# An antibody Fv against a MoaD/ThiS family protein

The starting design is an antibody Fv that sits across strands and loops of a MoaD/ThiS family protein from Chloroflexota. Its heavy chain lies mainly against the strands, while its light chain meets a short helix and the loop after it.

Target: MVSVTVEVYGTLRLRTKRKYIYVEIPEVSDRKDLAFALSKVCPDLVGIAINSDATDFNDTYSINLNGLTFLDNDSFRVMSGDSIILLSNQAGG

Starting design: VH: QVQLVQSGAEVKKPGASVKVSCKASGYTSSIRFIHWVRQAPGQRLEWMGWIRFKFGNTKYSQKFQGRVTITRDTSASTAYMELSSLRSEDTAVYYCAGESVSSPTGDTLYYWGQGTLVTVSS VL: DIQMTQSPSTLSASVGDRVTITCRASQSISKFLAWYQQKPGKAPKLLIYDATKLQSGVPSRFSGSGSGTEFTLTISSLQPDDFATYYCQQSLDSPETFGQGTKVEIK

This is the structural model for those sequences.
């Protein structure tokens, strides 16, 4: 288990009243591990960025590791102090 | 704690570029982002952009997009801001500032460099 | 972009006065508001974060209030060290815009 920081932006900041959410996940995780762990420490995201079952992120959001790599459905490796950036996919622009 | 020390004042001609450095010292692992903010005479503080120091990705204010480049050298603990195609209205004091993440809300510009005066004159 | 409007632009006050500076956001920014003090020739100094929380080392005569779109910085009893320019800044979204500043001058 390592501690990573989930960064939220836009309306998620208004909803959660946070910018940074600290979460512990396995060093080798997938999106579902992350969604589950995040739902436990920040329930306000359930029904918005995280689906109602707390089993995955909604399709309208993307997950980026350290501002460099978008995470797909494959497993990924994290290190302590890594940032997970939670972004809306909204096609408005 | 963290200290941010900037390079010295510069005088430039219109059309030139300037590159301002910002060296971090102390407990620098507590800084996630370095922001660049400028202040023209008699004007408000104006956010230019940030760099995520550890990984080098950036975000720029749309006003400066295409003219500003923010970089860093992790081995020197230094961030840089380069502004090109300088005009007289770019005369300002340029600051680097460190965003602290010490609270769940994070985000305040707690660490500030001393400022670098850039004068653009013909 | 979120616009930040401060009032007044300048105020004259005496030592011991209660000083109030207001900041209005063009849209709700929740509590994501900071206050800075700036003295001539110096970088800004953080006073208040999250609208109401006093930064470590800042005198308790400074306080912040508000949420949403309306925010206030109060100095309960002005001291000689407090003559400076004060800025609010929203930190909800980039660009993290600042108010135009309020200069507090000696009367």
């Amino acid at each position: 288990m390592v501690s990573v920081t989930v960064e939220v932006y836009g309306t998620l900041r208004l909803r959660t009243k946070r910018k940074y959410i600290y979460v512990e996940i396995p060093e080798v995780s997938d999106r579902k591990d992350l969604a589950f762990a995040l739902s436990k420490v920040c329930p306000d995201l359930v029904g918005i960025a995280i689906n109602s079952d707390a089993t995955d992120f909604n399709d309208t959001y993307s997950i980026n590791l350290n501002g460099l790599t978008f995470l797909d459905n494959d497993s990924f490796r994290v290190m302590s102090g890594d940032s997970i950036i939670l972004l809306s996919n909204q096609a408005g622009g | 704690q963290v200290q941010l020390v900037q390079s010295g004042a510069e005088v430039k001609k219109p059309g030139a570029s300037v590159k301002v450095s910002c060296k971090a010292s102390g407990y620098t692992s507590s800084i996630r982002f370095i922001h660049w903010v400028r202040q023209a005479p008699g004007q408000r503080l104006e956010w230019m952009g940030w760099i995520r120091f550890k990984f080098g990705n950036t975000k720029y204010s749309q006003k400066f997009q295409g003219r500003v480049t923010i970089t860093r050298d992790t081995s020197a603990s230094t961030a840089y801001m380069e502004l090109s195609s300088l005009r007289s209205e770019d005369t300002a004091v340029y600051y680097c500032a460190g965003e602290s993440v010490s609270s769940p809300t994070g985000d305040t510009l707690y660490y500030w460099g001393q400022g670098t005066l850039v004068t653009v004159s013909s | 972009d979120i616009q930040m409007t401060q009032s007044p632009s300048t105020l004259s006050a005496s030592v011991g006065d209660r000083v109030t500076i207001t900041c209005r956001a063009s849209q709700s920014i929740s509590k994501f508001l900071a206050w800075y003090q700036q003295k001539p020739g110096k970088a800004p100094k953080l006073l208040i974060y999250d609208a109401t929380k006093l930064q470590s080392g800042v005198p308790s005569r400074f306080s912040g209030s508000g949420s949403g779109t309306e925010f206030t910085l109060t100095i309960s009893s002005l001291q000689p060290d407090d003559f400076a320019t004060y800025y609010c800044q929203q930190s909800l979204d980039s660009p993290e815009t600042f108010g135009q500043g309020t200069k507090v001058e000696i009367k």

Numbering is sequential along each chain. Binder residues are marked heavy or light, and unmarked residues are the target's. Every effect described rests on a structure prediction model's score for the interface, so structures and outcomes are computed, not measured.

Initially, heavy R52 forms a salt bridge with E7, heavy E99 hydrogen-bonds to Y20, and heavy D107 pairs with K19. Light F32 and L92 rest against the helix and loop. Each trial is compared with the incumbent, the best design so far.

## The strand face and the helix

What do heavy R52Y and light K31W do together? Predicted affinity falls sharply. Heavy R52, in CDR-H2, had paired with E7, and light K31, in CDR-L1, had leaned on K17. Tyrosine cannot supply that salt bridge, but with no reliable pose for the variant, neither replacement can be singled out.

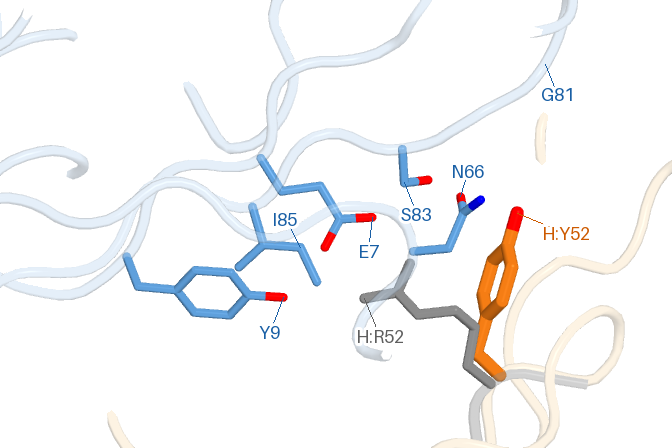
Heavy R52Y, overlaid on the earlier pose near E7, N66 and I85, with the old side chain gray, the new one orange and target residues blue. In every panel, a dashed line is a polar contact in that particular model; a bond that most other predictions lack is treated as absent in the text.

How does light L92A, in CDR-L3, fare? Computed binding goes down steeply. The leucine had nestled against R13 and L14 on the helix, its backbone hydrogen-bonding to R13. The alanine variant cannot be placed with confidence, probably because a methyl group covers too little of this surface.

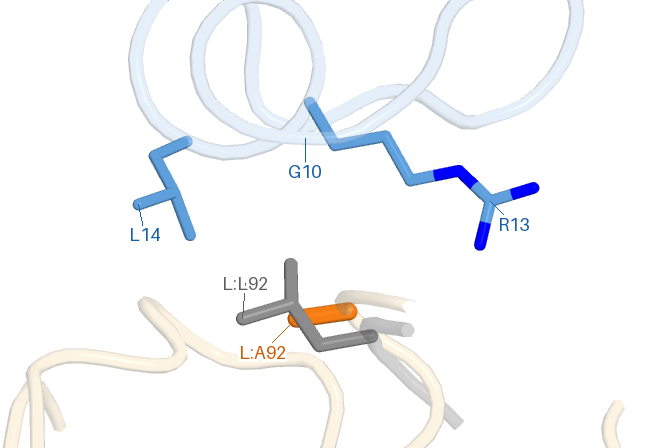
Light L92A beside G10, R13 and L14.

What about heavy R32D, in CDR-H1, with light K31Q? The pair is far inferior by the score, and its pose is uncertain. Heavy R32 had only grazed T5 and E7, though aspartate there might repel E7. Changing light K31, the neighbor of K17, could also be responsible.

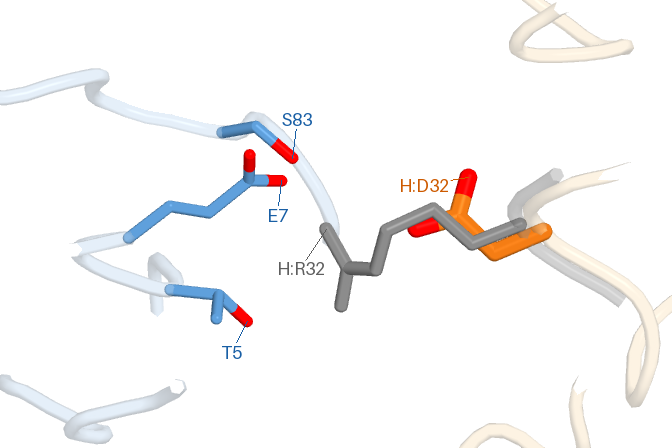
Heavy R32D, overlaid on the earlier pose near T5, E7 and S83.

## CDR-H2 and the light-chain loops

What follows from heavy N57G, in CDR-H2? Predicted affinity rises, and this becomes the incumbent. The asparagine had brushed N66 and G67, while glycine makes no lasting contact. Heavy R52 now reaches I85 and the backbone of light S91 bonds to R13, although heavy D107 lets go of K19. Removing the side chain may give the loop room to settle.

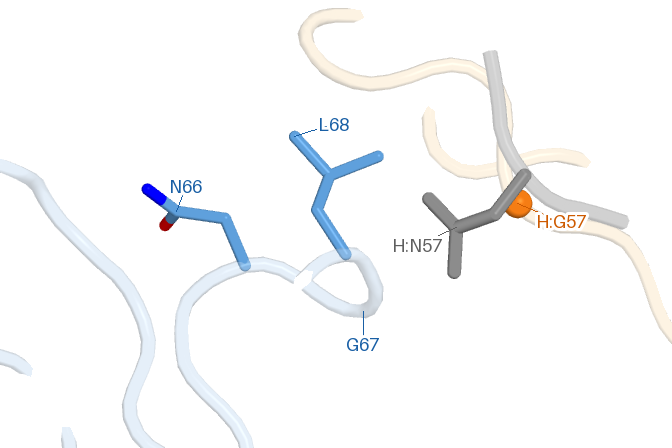
Heavy N57G near N66, G67 and L68.

How do heavy F55R and light S91D compare? Computed binding goes up, and both are carried forward. In CDR-H2, arginine keeps phenylalanine's contact with N66 while adding a salt bridge to D82 and a hydrogen bond to the S80 backbone. In CDR-L3, aspartate turns serine's hydrogen bond with K19 into a salt bridge. Light L92 also trades its backbone bond to R13 for one with G10. Each new charge meets its opposite, so either could explain the gain.

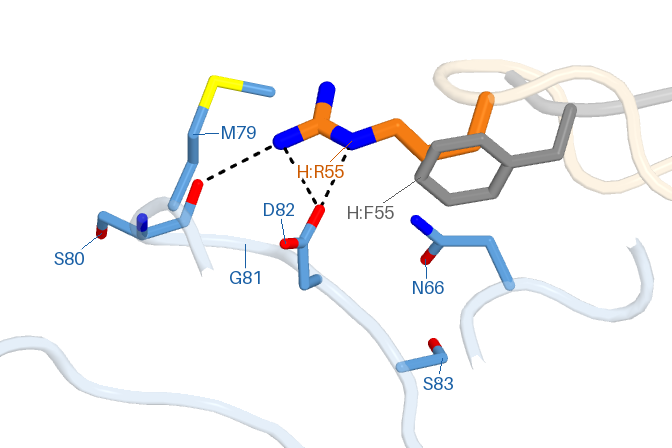
Heavy F55R with N66, S80 and D82.

What happens with heavy P104Y and light S30Y? The result is superior by the score, so both join the incumbent. In CDR-L1, serine had skimmed L14 and K17, whereas tyrosine lies against K17, whose long aliphatic stem suits a ring. Heavy position 104, in CDR-H3, has no stable target contact before or after. The new packing is the visible explanation, but it is not tested alone.

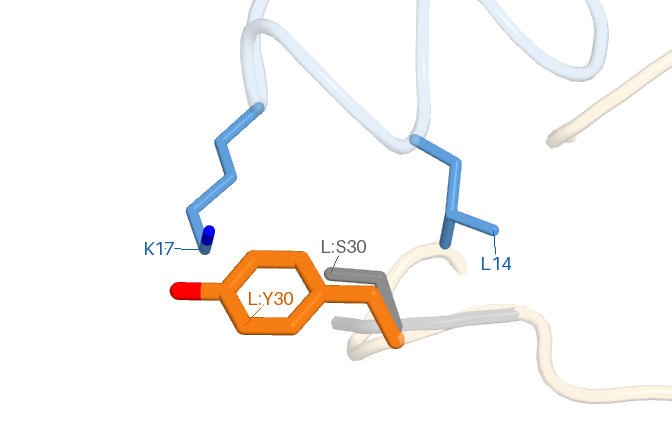
Light S30Y beside L14 and K17.

## Around K19, Y20 and the helix

What is the effect of heavy D107L with light I29P? Predicted affinity falls steeply, leaving no dependable pose. Heavy D107, in CDR-H3, had rested on Y20 and bonded to K19 through its backbone, while light I29 had only grazed L14. Leucine removes a negative charge near a lysine, and proline may distort CDR-L1.

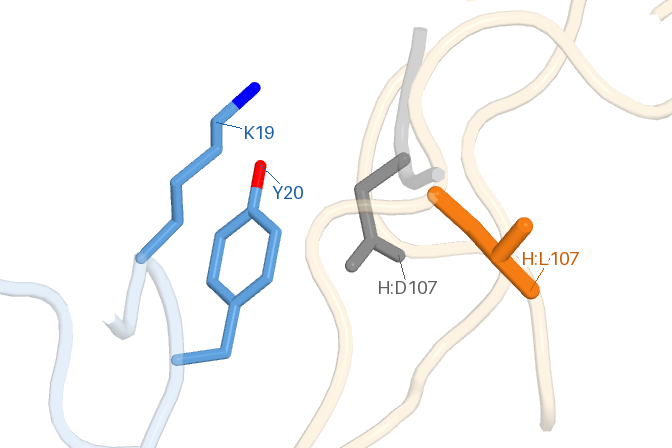
Heavy D107L near K19 and Y20.

Where do heavy S102D and light L92V leave the design? Computed binding is about level, and the incumbent stays. Neither residue at heavy position 102 engages the target steadily. Valine preserves leucine's backbone bond with G10 and its packing on G10 and L14, but gives up R13. The backbone bond from heavy G106 to K19 also disappears.

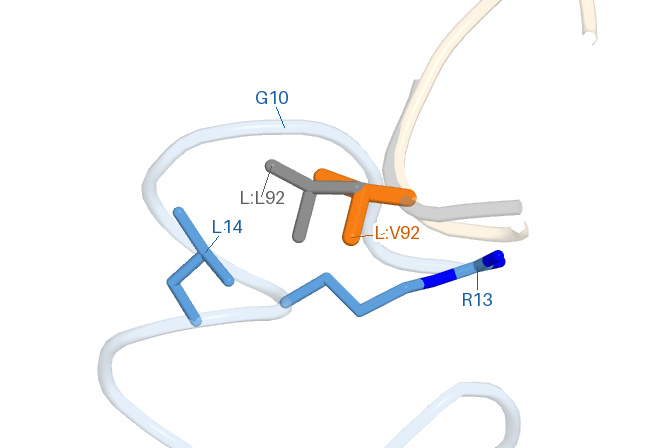
Light L92V beside G10, R13 and L14.

How about heavy G106T/T108A, both in CDR-H3? Predicted affinity falls. Heavy G106 had offered K19 a backbone hydrogen bond, and heavy T108 had brushed the same lysine. Neither new residue holds a contact, and heavy D107 exchanges its backbone bond to K19 for packing. The loop may need glycine's flexibility to present its backbone.

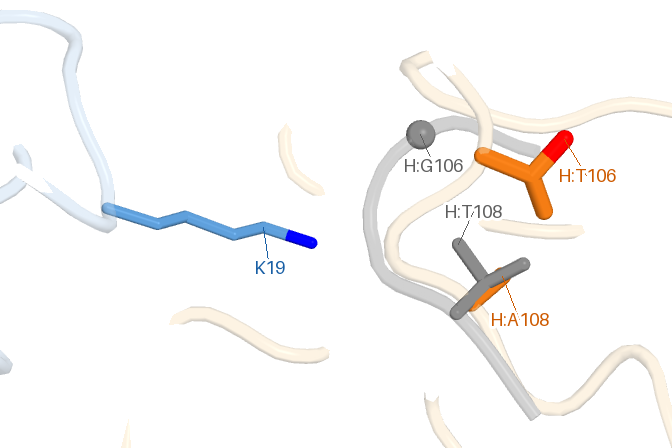
Heavy G106T/T108A near K19.

What does light L92V do alone? Predicted affinity is essentially unchanged, so leucine remains. Valine again holds G10 and L14 without R13, and this time heavy D107 loses its backbone bond to K19. Set beside the alanine trial, made on an earlier design, this suggests that a branched hydrophobic side chain is enough here.

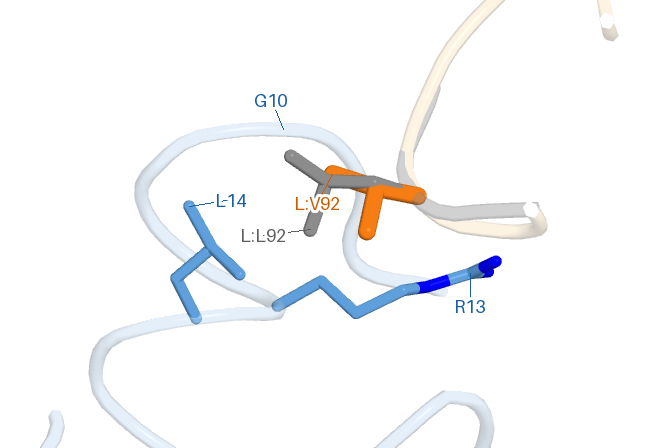
Light L92V with G10, R13 and L14.

What comes of heavy R32I with light D50K? Computed binding goes down sharply. In the incumbent, heavy R32 lies on Y20 and hydrogen-bonds to Y22, and isoleucine keeps only the packing. Light D50, in CDR-L2, had sat at the fringe of K19, where lysine brings a like charge and makes no stable contact. Heavy E99 gains a salt bridge to K19, but the backbone bonds of heavy G106 and light L92 vanish. Either replacement could be costly.

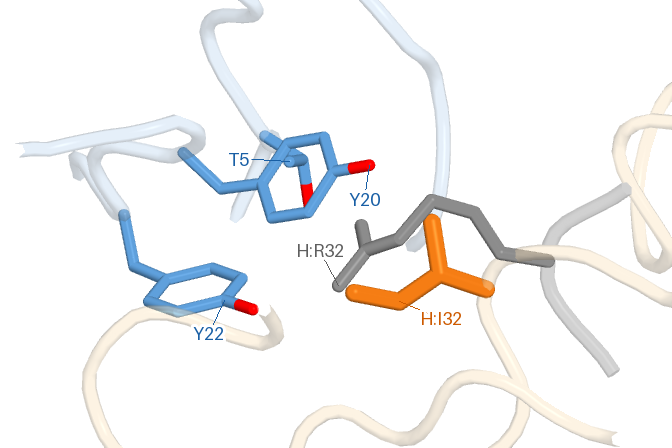
Heavy R32I near T5, Y20 and Y22.

And heavy E99F/T108E, in CDR-H3? This pair is inferior by the score. Phenylalanine replaces the hydrogen bond to Y20 with packing, while glutamate turns a glancing contact with K19 into a salt bridge. Light D50 and D91 gain salt bridges too. However, heavy F33 leaves Y20, and heavy G106 and D107 lose their backbone bonds to K19. Extra charge pairs apparently do not make up for that.

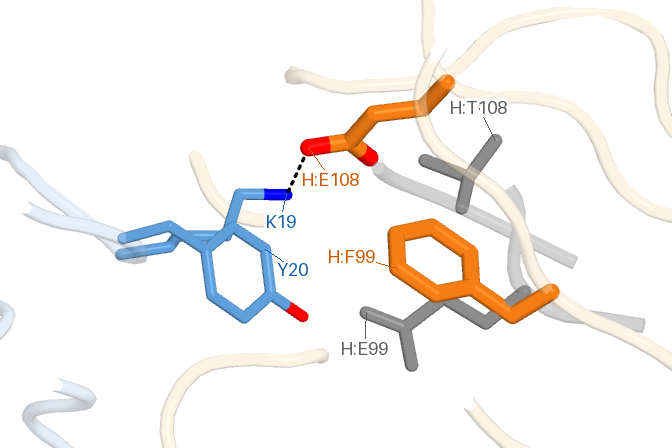
Heavy E99F/T108E beside K19 and Y20.

## The heavy-chain loops and CDR-L1

What do heavy G57D and light I29V bring? Predicted affinity falls a long way, and the pose becomes unreliable. Heavy G57 had skirted N66, G67 and L68, and light I29 had brushed L14. Crowding by aspartate would fit the earlier gain on removing asparagine, though the valine may contribute.

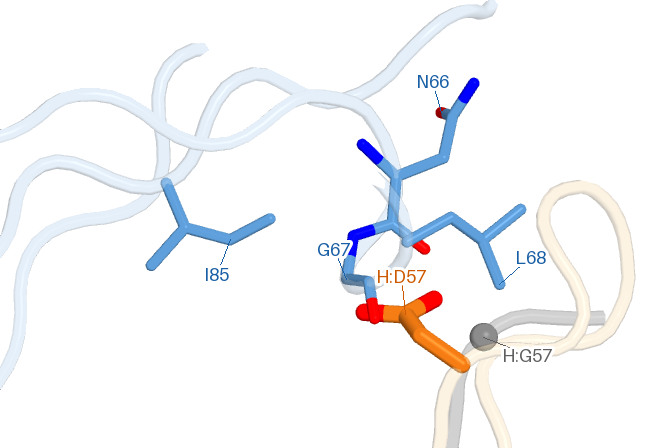
Heavy G57D, overlaid on the earlier pose near N66, G67 and L68.

How does heavy R55F/E99Y turn out? It is far inferior by the score. The restored phenylalanine still meets N66 but forfeits arginine's bonds to S80 and D82. Tyrosine keeps a hydrogen bond to Y20 and adds packing, yet heavy F33 loses Y20 and heavy G106 loses K19. Those same losses accompanied heavy E99F, so a ring here may crowd its neighbors.

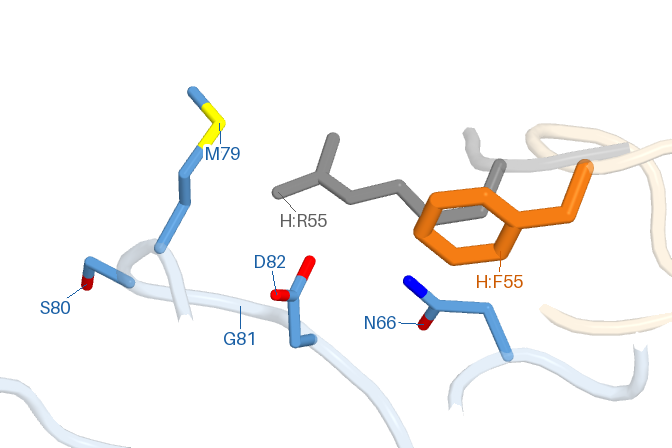
Heavy R55F with N66, S80 and D82.

What does heavy D107E do? Computed binding holds roughly steady, and the incumbent stands. Glutamate keeps the backbone bond to K19 and the packing on Y20, so this position appears to tolerate a longer acidic side chain.

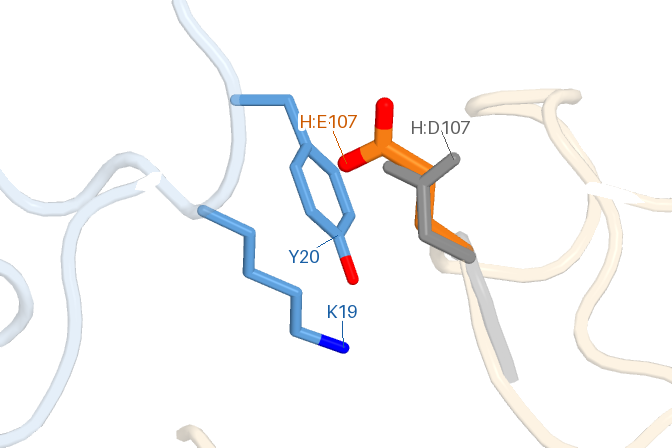
Heavy D107E beside K19 and Y20.

What results from heavy G106D with light F32Y? Computed binding goes down markedly. Aspartate loses glycine's bond to K19 and merely grazes Y22, while heavy D107 releases K19 and Y20. In CDR-L1, tyrosine retains phenylalanine's packing on R13 and K19, but swaps packing on K17 for hydrogen bonds to the K17 and R18 backbone. The resemblance to the heavy G106T trial points toward the lost glycine, without isolating it.

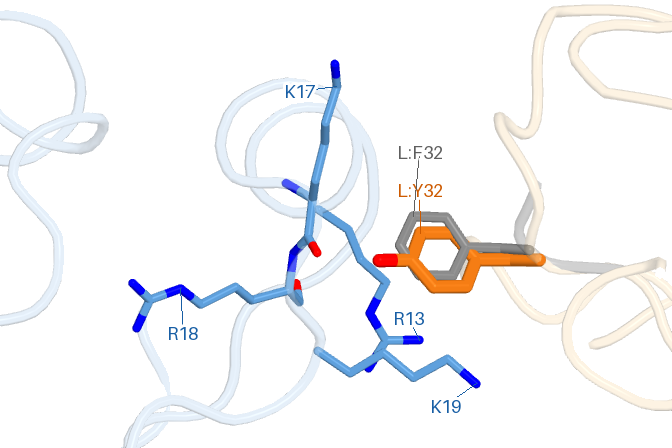
Light F32Y among R13, K17, R18 and K19.

## What the target asks of a binder

The best design carries heavy F55R/N57G/P104Y and light S30Y/S91D. It is far superior to the start by the score, and its interface is predicted with confidence.

Final design: VH: QVQLVQSGAEVKKPGASVKVSCKASGYTSSIRFIHWVRQAPGQRLEWMGWIRFKRGGTKYSQKFQGRVTITRDTSASTAYMELSSLRSEDTAVYYCAGESVSSYTGDTLYYWGQGTLVTVSS VL: DIQMTQSPSTLSASVGDRVTITCRASQSIYKFLAWYQQKPGKAPKLLIYDATKLQSGVPSRFSGSGSGTEFTLTISSLQPDDFATYYCQQDLDSPETFGQGTKVEIK

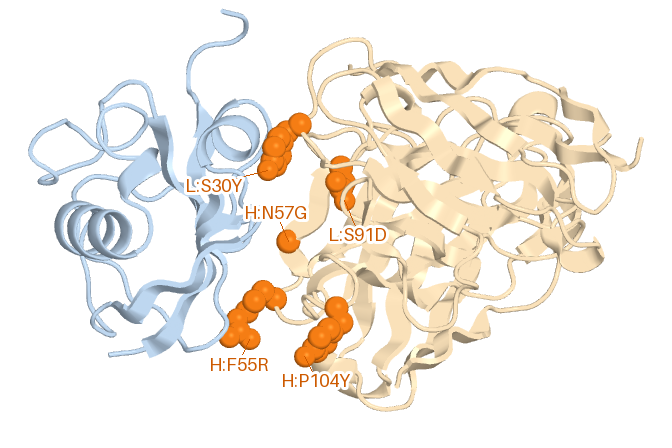
The final complex, with the target pale blue, the binder pale orange and side chains that differ from the start as orange spheres.

The predictions favor matching the target's charges: heavy R52 against E7, heavy R55 against D82, and light D91 against K19. K19 also takes backbone bonds from heavy G106 and D107, with either acid acceptable at heavy 107. Around Y20 and Y22, they favor heavy R32, F33 and E99, which combine packing with hydrogen bonds. The helix and following loop suit leucine or valine at light 92 and rings at light 30 and 32, while heavy 57 does best as glycine.

They disfavor alanine at light 92. On weaker evidence from paired replacements, they also discourage rings at heavy 99, side chains at heavy 106, positive charge at light 50, and removing the charges at heavy 32, 52, 55 and 107 or light 31.